Computational notebook: a three-helix minibinder against a WXG100 family type VII secretion target

The target is a WXG100 family type VII secretion protein from Lachnotalea sp. AF33-28, and the sequence shown may be one domain of it. The structures and the binding outcomes below are all computed from predicted models; none is measured.

Target sequence: MTGEEIDREYQRAAMRAEELESLAAGLRRLSGEEYESALSDIRCAWRGESAQQYLRRANELSQEIMHCSAELLMSAQSLRAEAAAVRDAKKRAAVRAN
Starting binder: LLKLLKAVLKKVKNFMKFLKKLVKKLDGEEDEEDEEDEEEAEEFAKALSSMPDPDEGKKAIKAMLKFLKKADKYLKKAIKILEEEEEEQ

Modelled complex:
């Protein structure tokens, strides 16, 4: 396997990690600022015991979205670390073969 | 992680479905395909009675729907990337 092929393989993994990180950032913004804005509007317009039930559903869902964001970020970091380790191992093996 | 993302996506879609029906009921529109059981109909009735100003309630629900639509989009993209990653391993 050539050094160029090893680097190309690494770059594909890095691009996937970047996509996951971008999605994690989007989910984090959603569970923070955008959720709080939507929640404020609901609290003003939707009142009573029924509204509290739906506010709980919305809050639980926002917390789950934040959890998804954290898990995606961890997955992206693991992908980067593994891709780097694989690249380094393959480059060491290529040096020995030469 | 795929199980988590798919479970949360399902919850997002279900909440969106409920809120879309509520907006239609606030507009006075009847959905041609809706079959509601007695429990679901009671849930809608309670929600409608909790909005003393239907115009403000509709605006607020549409803002929440916009939030959920973005969540749906991001979750779908994340699932696709992770499924592709599994296939290449």
């Amino acid at each position: 396997m050539t050094g160029e092929e090893i680097d190309r393989e690494y770059q594909r993994a890095a691009m996937r990690a970047e996509e996951l990180e971008s999605l994690a950032a989007g989910l984090r913004r959603l569970s923070g600022e955008e959720y709080e804005s939507a929640l404020s509007d609901i609290r003003c317009a939707w009142r009573g015991e029924s509204a509290q039930q739906y506010l709980r559903r919305a809050n639980e869902l926002s917390q789950e979205i934040m959890h998804c964001s954290a898990e995606l970020l961890m997955s992206a970091q693991s992908l980067r670390a593994e891709a780097a380790a694989v690249r380094d191992a393959k480059k060491r093996a290529a040096v020995r073969a030469n | 992680l795929l199980k988590l993302l798919k479970a949360v996506l399902k919850k997002v879609k279900n909440f969106m479905k409920f809120l879309k029906k509520l907006v239609k009921k606030l507009d006075g529109e009847e959905d041609e395909e809706d079959e509601e059981d007695e429990e679901e109909a009671e849930e809608f009735a309670k929600a409608l009675s909790s909005m003393p100003d239907p115009d403000e309630g509709k605006k607020a629900i549409k803002a929440m729907l916009k939030f959920l639509k973005k969540a749906d989009k991001y979750l779908k993209k994340a699932i696709k990337i992770l499924e592709e990653e599994e296939e290449e391993q």

The site lies mostly on target helices, with Trp46 and Arg47 in a loop. It mixes greasy residues (Leu23, Leu27, Leu30, Ile42, Leu61, Cys68, Leu72), aromatic ones (Tyr35, Trp46, Tyr54) and charged ones (Arg16, Glu34, Arg57, Glu64). In the starting model, binder helix 1 runs along target residues from Tyr54 to Glu71, helix 2 sits near Trp46 and Arg57, and helix 3 spans a long stretch from Arg16 to Ile42. Each mutant below carries its replacements on the baseline, the best design so far.

Mutant 1. Against the baseline, the variant with leucine 19 to methionine and glutamate 56 to tyrosine is predicted to tie on affinity. The baseline stays. Binder Leu19 has no steady contact, while Met19 reaches target Trp46. Binder Glu56 only grazes target Ala45, and Tyr56 rests on Cys44 and Ala45. These added contacts may be too peripheral to matter much.

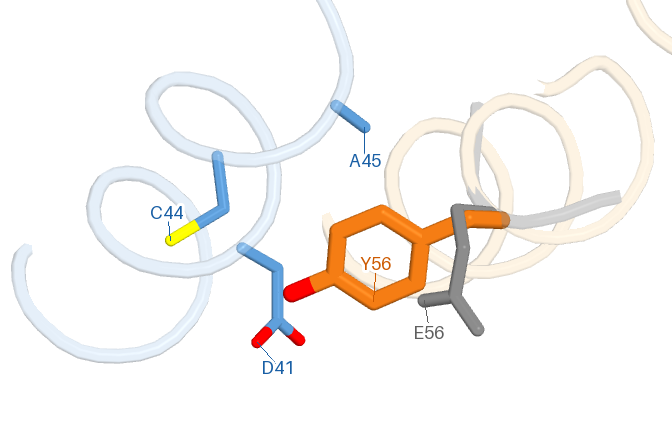
Glutamate 56 to tyrosine in the binder, old side chain gray and new one orange, beside target Asp41, Cys44 and Ala45 in blue. In every panel, a dashed line is a polar contact in that particular model; the text goes by what most predictions agree on, which may be fewer bonds.

Mutant 2. Predicted binding to the target under phenylalanine 44 to tyrosine and leucine 75 to phenylalanine is preserved, and the baseline is unchanged. Residue 44 of the binder touches nothing steadily in either form. Phe75 keeps Leu75's contacts with target Leu27 and Cys68 and adds Ile65, as one greasy side chain replaces another. Elsewhere, binder Glu43 loses its salt bridge with target Arg57, which may offset the gain.

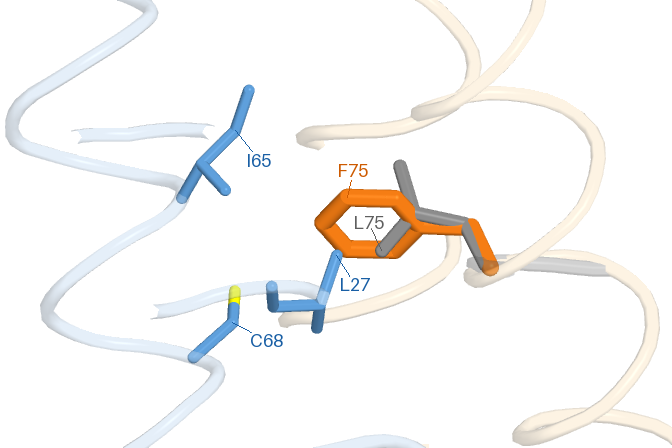
Leucine 75 to phenylalanine in the binder, beside target Leu27, Ile65 and Cys68.

Mutant 3. The variant with glutamate 56 to aspartate and leucine 68 to phenylalanine is predicted to bind the target about as well, so the baseline stands. Asp56 grazes target Ala45 just as Glu56 does. Binder Leu68 hardly meets target Leu61, whereas Phe68 lies against Ala58, Leu61 and Ile65. The extra aromatic contact comes with loss of the Glu43 to Arg57 salt bridge, a plausible trade.

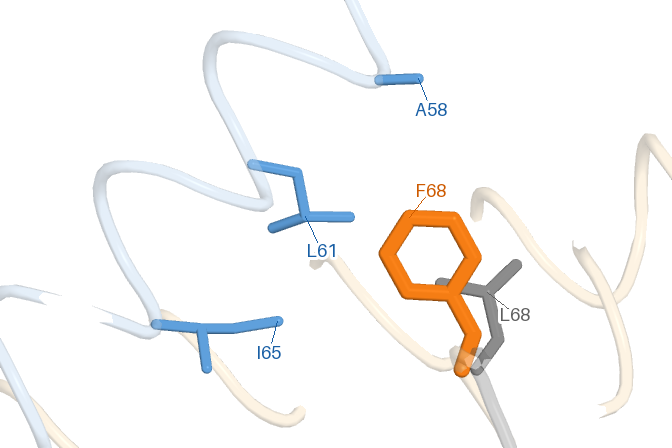
Leucine 68 to phenylalanine in the binder, beside target Ala58, Leu61 and Ile65.

Mutant 4. Introducing lysine 46 to arginine and alanine 71 to leucine is predicted to lower binding to the target, and neither replacement is kept. Arg46 retains the positive charge and the same faint touch on target Ser50. Leu71 fills in against target Leu30 and Ile65, where Ala71 only brushes them, yet binder Val8, Phe15 and Phe67 each lose a target contact. The bulkier side chain may crowd its neighbors.

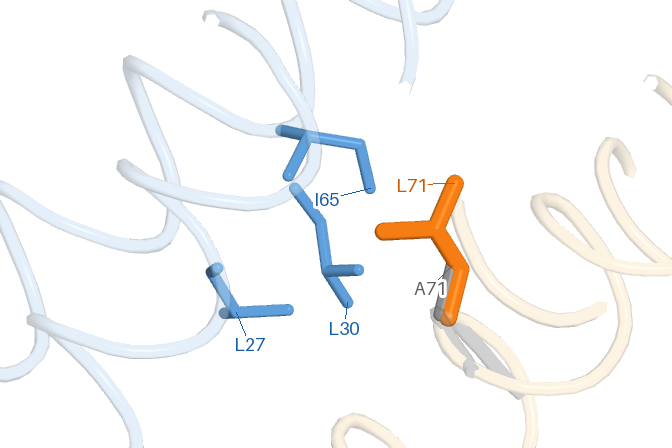
Alanine 71 to leucine in the binder, beside target Leu27, Leu30 and Ile65.

Mutant 5. With leucine 4 to proline and leucine 22 to isoleucine, the binder is predicted to hold the target just as tightly; the baseline remains. Pro4 gives up Leu4's contacts with target His67, Cys68 and Glu71, and Ile22 gives up Leu22's contact with Trp46. Binder Phe44 now meets target Trp46 and Ser50, and Glu40 pairs with Arg57 in place of Glu43. These gains may compensate.

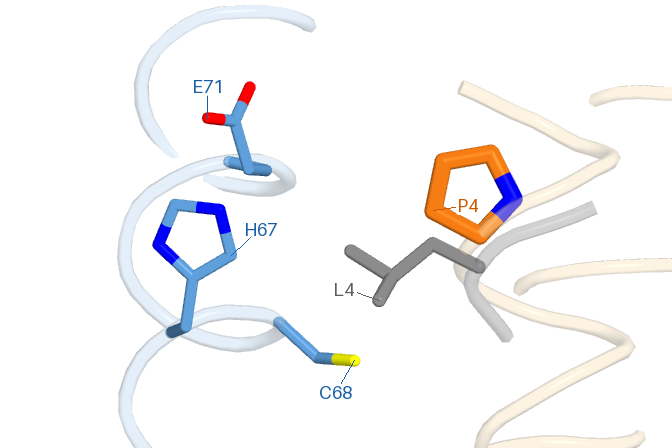
Leucine 4 to proline in the binder, beside target His67, Cys68 and Glu71.

Mutant 6. Against the baseline, the variant with glutamate 40 to isoleucine and serine 50 to lysine is predicted to tie on affinity, and the baseline carries on. Binder residue 40 has no steady contact before or after. Lys50 loses the backbone hydrogen bond that Ser50 shares with target Arg47. Binder Phe44 gains target Trp46, Ser50 and Tyr54, which may make up for that loss.

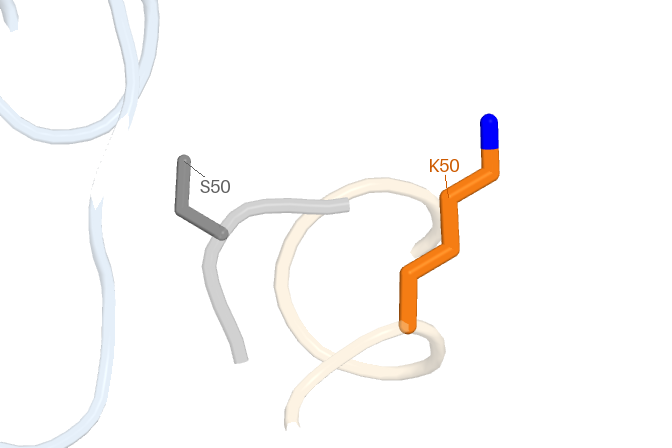
Serine 50 to lysine in the binder, with the old binder laid onto the new pose and no target residue close enough to be drawn.

Mutant 7. Predicted binding to the target under phenylalanine 44 to tyrosine and methionine 64 to glutamine is improved, and both replacements enter the baseline. Tyr44 now lies against target Trp46, Ser50 and Tyr54, where Phe44 has no steady contact. Met64 sits on target Ala38 and Ile42; Gln64 keeps Ile42, adds Tyr54 and hydrogen-bonds to it. A polar side chain plausibly suits the tyrosine, but the two effects are not separated. Mutant 2 has Tyr44 without Gln64, and there Tyr44 finds no contact.

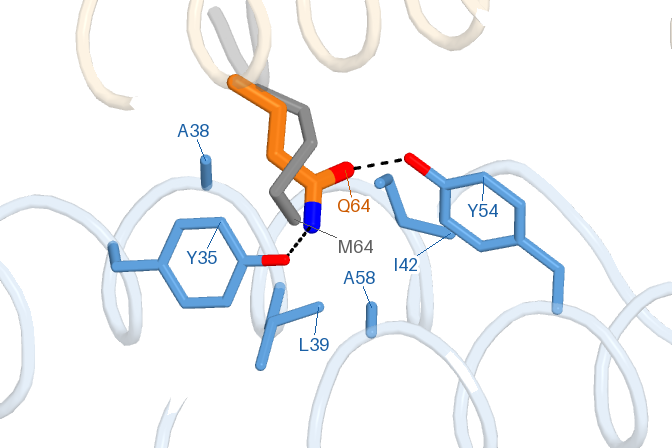
Methionine 64 to glutamine in the binder, beside target Tyr35, Ala38, Leu39, Ile42, Tyr54 and Ala58.

Mutant 8. The variant with glutamine 64 to alanine and glutamate 88 to valine is predicted to bind the target far worse, so the baseline keeps Gln64 and Glu88. Ala64 loses the contacts with target Ile42 and Tyr54, including the hydrogen bond, and only grazes Ala38. Val88 cannot form Glu88's salt bridge with target Arg16. Either loss could contribute, since a small or uncharged side chain cannot replace those polar interactions.

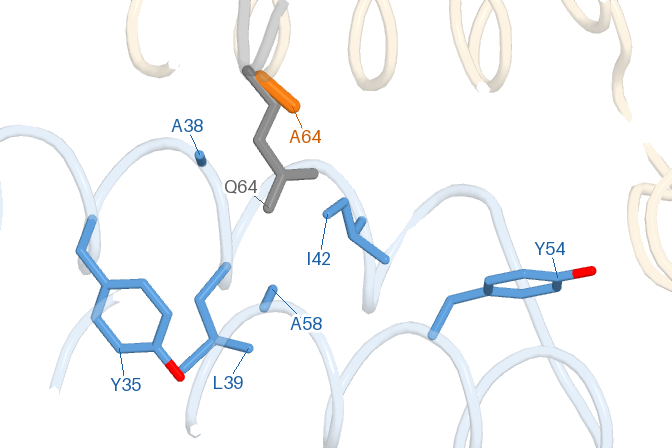
Glutamine 64 to alanine in the binder, beside target Tyr35, Ala38, Leu39, Ile42, Tyr54 and Ala58.

Mutant 9. Introducing phenylalanine 18 to asparagine and alanine 71 to glutamate is predicted to lower binding to the target; the baseline is not altered. Asn18 loses Phe18's contact with target Arg57. Glu71 settles on target Leu27, Leu30 and Ile65 and hydrogen-bonds to Ser31, but binder Lys70 loses its salt bridge with target Glu34. An acid placed among greasy residues is a likely burden.

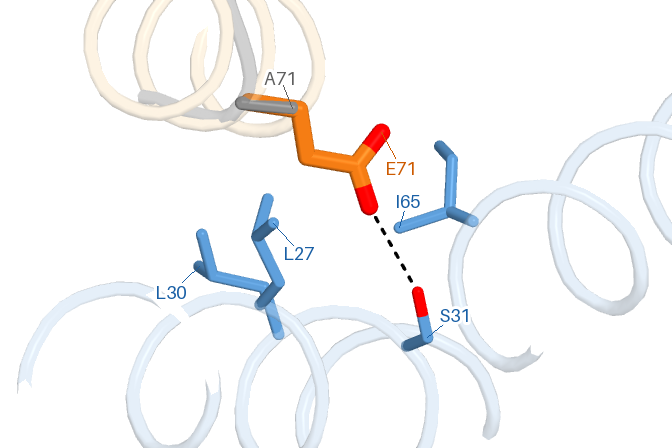
Alanine 71 to glutamate in the binder, beside target Leu27, Leu30, Ser31 and Ile65.

Mutant 10. With alanine 78 to asparagine and glutamate 84 to aspartate, the binder is predicted to hold the target much less tightly, and the baseline stays. Asn78 keeps target Leu72 and adds Leu23, so contact alone does not explain the drop; a polar amide may simply sit poorly against leucines. Asp84 loses a faint touch on target Arg16, and binder Glu85 loses its salt bridge with the same arginine.

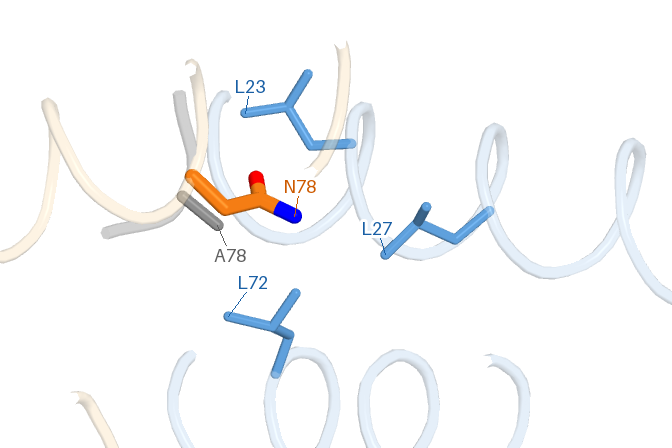
Alanine 78 to asparagine in the binder, beside target Leu23, Leu27 and Leu72.

Mutant 11. Against the baseline, the variant with phenylalanine 15 to leucine and leucine 19 to arginine is predicted to lose heavily on affinity. The baseline is retained. Phe15 lies against target Tyr54, Arg57, Ala58 and Leu61, while Leu15 only grazes Arg57 and Leu61. Arg19 keeps Leu19's contact with target Tyr54 and adds a hydrogen bond. The lost aromatic surface may outweigh that bond.

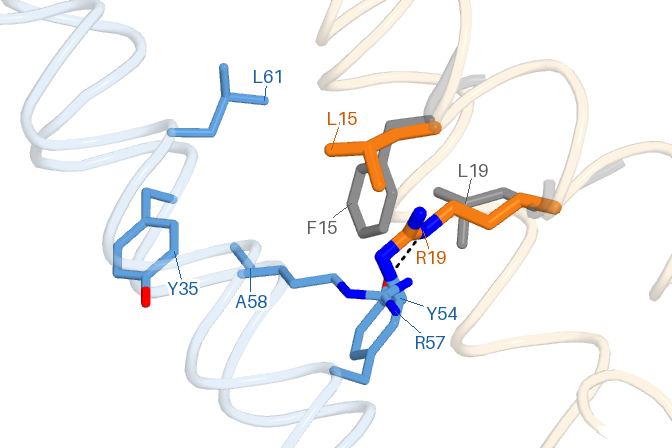
Phenylalanine 15 to leucine and leucine 19 to arginine in the binder, beside target Tyr35, Tyr54, Arg57, Ala58 and Leu61.

Mutant 12. Predicted binding to the target under glutamate 40 to aspartate and tyrosine 44 to alanine is impaired, and the baseline holds. The shorter Asp40 loses Glu40's salt bridge with target Arg57. Ala44 loses all of Tyr44's contacts with target Trp46, Ser50 and Tyr54. Alanine is probably too small to cover that patch, though the share owed to each replacement is unknown.

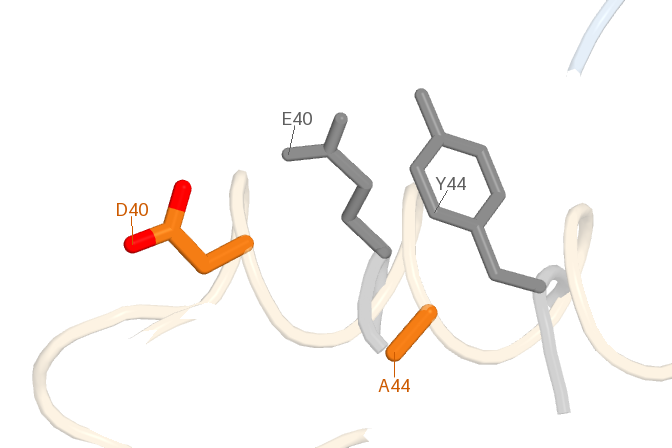
Tyrosine 44 to alanine and glutamate 40 to aspartate in the binder, with the old binder laid onto the new pose and no target residue close enough to be drawn.

Mutant 13. The variant with lysine 11 to alanine and glutamate 85 to tryptophan is predicted to bind the target about as well; the baseline does not change. Ala11 gives up Lys11's salt bridge with target Glu64, and Trp85 gives up Glu85's salt bridge with Arg16 but rests on Leu79. The new greasy contact may repay part of the lost charge pairing.

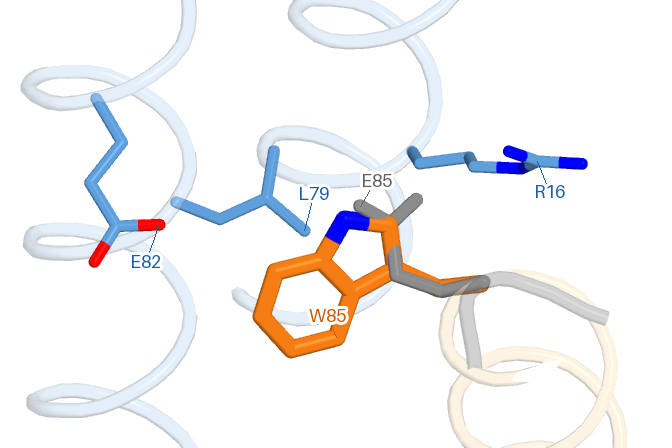
Glutamate 85 to tryptophan in the binder, beside target Arg16, Leu79 and Glu82.

Mutant 14. Introducing tyrosine 74 to glutamate and glutamate 85 to aspartate is predicted to lower binding to the target, so the baseline persists. Tyr74 covers target Leu23, Gly26, Leu27 and Leu30, and Glu74 keeps only Leu27. Asp85 still pairs with target Arg16. The charged side chain at 74 is the likelier problem, as it meets a mostly greasy surface.

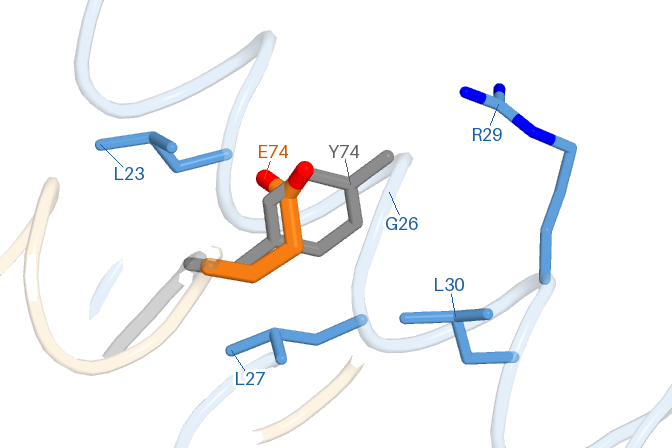
Tyrosine 74 to glutamate in the binder, beside target Leu23, Gly26, Leu27, Arg29 and Leu30.

Mutant 15. With lysine 11 to glutamate and phenylalanine 18 to isoleucine, the binder is predicted to hold the target less tightly, and the baseline is kept. Lys11 pairs with target Glu64; Glu11 brings a like charge toward it and only grazes Glu64 and Leu61. Ile18 barely meets target Arg57, which Phe18 contacts firmly. Charge repulsion is a reasonable suspect, but not an isolated one.

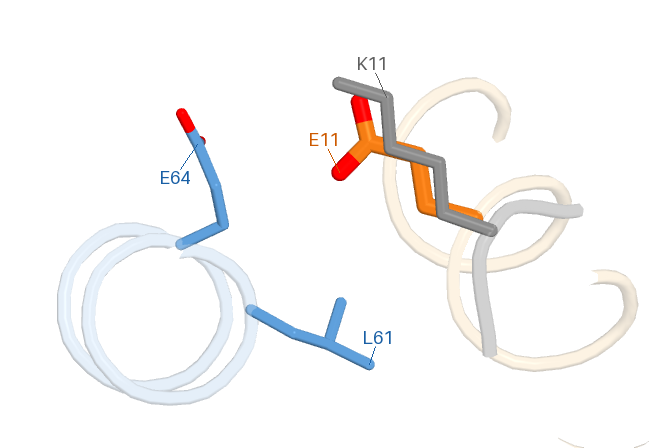
Lysine 11 to glutamate in the binder, beside target Leu61 and Glu64.

Mutant 16. Against the baseline, the variant with lysine 11 to tyrosine and valine 12 to tyrosine is predicted to lose heavily on affinity; the baseline survives. Tyr11 swaps the salt bridge with target Glu64 for contact with Leu61. Tyr12 keeps Val12's contacts with target Leu61 and Ile65. The contacts do not account for so large a drop, though two bulky side chains together may strain the packing.

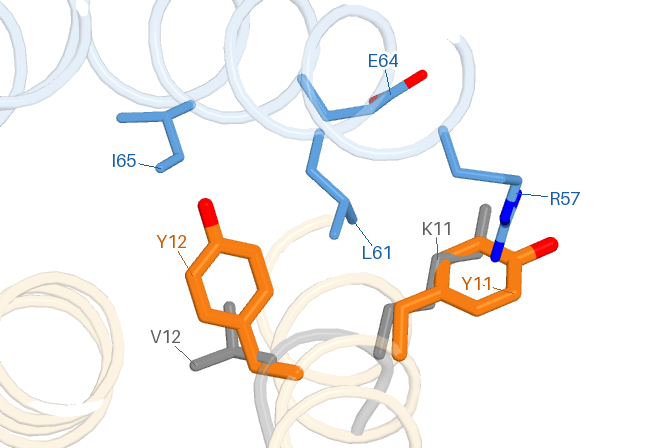
Lysine 11 to tyrosine and valine 12 to tyrosine in the binder, beside target Arg57, Leu61, Glu64 and Ile65.

Mutant 17. Predicted binding to the target under proline 54 to alanine and phenylalanine 67 to alanine is improved, and both replacements join the baseline. Residue 54 of the binder has no steady contact in either form. Ala67 still meets target Glu34 and Tyr35, as Phe67 does. Nearby, binder Asp53 gains Ala45, Ile61 gains Ile42 and Gln64 gains Leu39. The smaller side chain may ease the fit, but the pair is not separated.

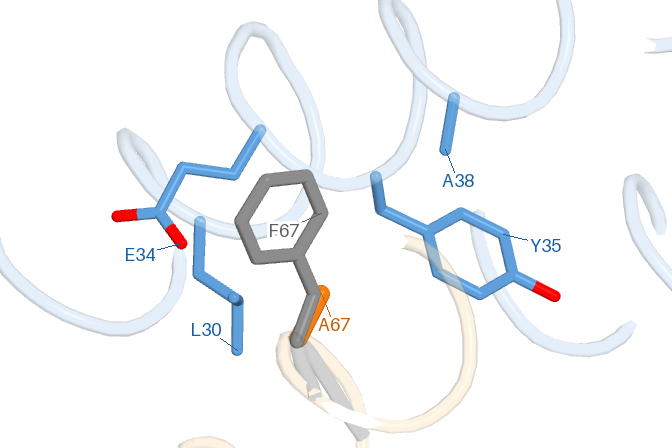
Phenylalanine 67 to alanine in the binder, beside target Leu30, Glu34, Tyr35 and Ala38.

Mutant 18. The variant with leucine 22 to phenylalanine and methionine 51 to histidine is predicted to bind the target about as well, leaving the baseline as it is. Phe22 lies on target Trp46 and Tyr54, where Leu22 only grazes Tyr54. His51 keeps Met51's contact with target Trp46, adds Arg47 and hydrogen-bonds to its backbone. Binder Val12 loses Leu61, which may cancel some of the gain.

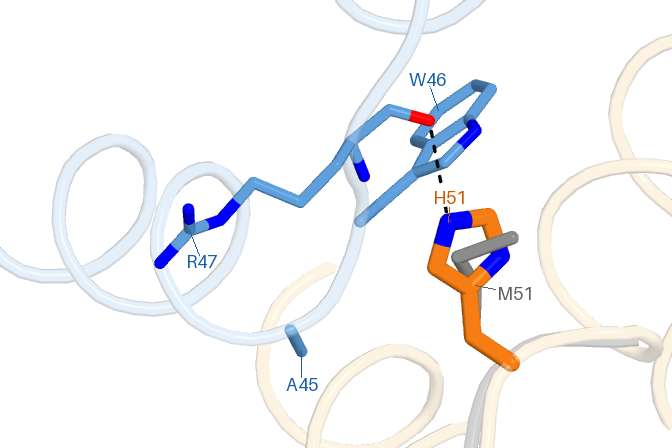
Methionine 51 to histidine in the binder, beside target Ala45, Trp46 and Arg47.

Mutant 19. Introducing leucine 5 to histidine and tyrosine 44 to isoleucine is predicted to lower binding to the target sharply, and the baseline is left alone. His5 keeps Leu5's contacts with target Cys68 and Leu72, though a more polar ring may suit them less. Ile44 keeps target Trp46 but loses Ser50 and Tyr54, perhaps because it lacks tyrosine's aromatic ring and hydroxyl.

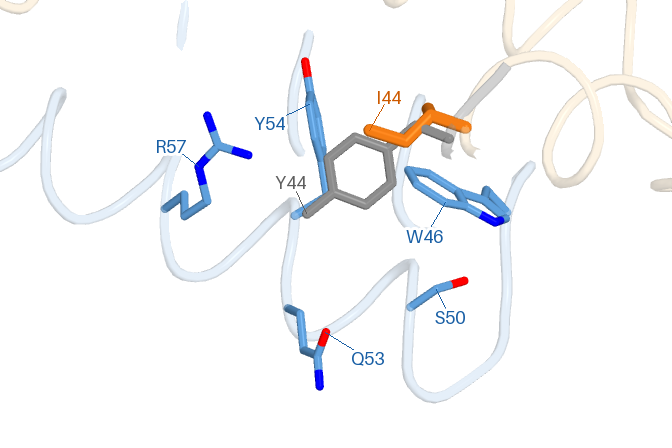
Tyrosine 44 to isoleucine in the binder, beside target Trp46, Ser50, Gln53, Tyr54 and Arg57.

The best design is therefore the baseline set by mutant 17. It differs from the start by Tyr44, Ala54, Gln64 and Ala67, and is predicted to bind far better than the start.

Final binder: LLKLLKAVLKKVKNFMKFLKKLVKKLDGEEDEEDEEDEEEAEEYAKALSSMPDADEGKKAIKAQLKALKKADKYLKKAIKILEEEEEEQ

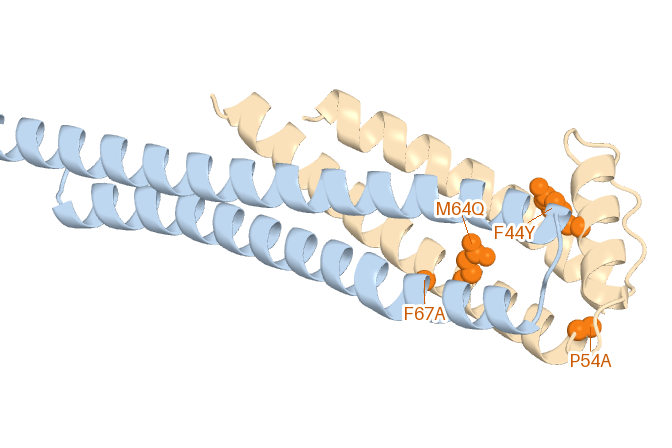
The whole final complex, target pale blue and binder pale orange, with the side chains that differ from the start as orange spheres.

What this target wants from a binder, as far as the predictions go, is a greasy core with well-placed polar partners. On helix 1, the models favor phenylalanine at 15 against target Tyr54, Arg57, Ala58 and Leu61, and greasy residues at 5 and 12 near Cys68, Leu72, Leu61 and Ile65. Phenylalanine at 18 also looks preferable to asparagine or isoleucine, though every test of these positions is paired with another replacement. Position 11 accepts alanine in one pairing, so its salt bridge with Glu64 does not look essential; glutamate there is best avoided.

Around target Trp46, Ser50 and Tyr54, the predictions favor tyrosine at 44 together with glutamine at 64. Alanine or isoleucine at 44, and alanine at 64, all appear in weaker mutants. On helix 3, an aromatic residue at 74 suits the leucines near Leu27, and small alanines suit 67, 71 and 78. Both larger side chains tried at 71 accompany weaker predicted binding, as does asparagine at 78.

Acids at 85 and 88 can pair with target Arg16, but tryptophan at 85 is tolerated in one pairing, so that salt bridge alone is not decisive. Positions 4, 22, 50, 51 and 56 tolerate the changes tried. The main things to avoid are charge on the greasy stretches, like charge facing Glu64, and bulk where helix 3 packs closely.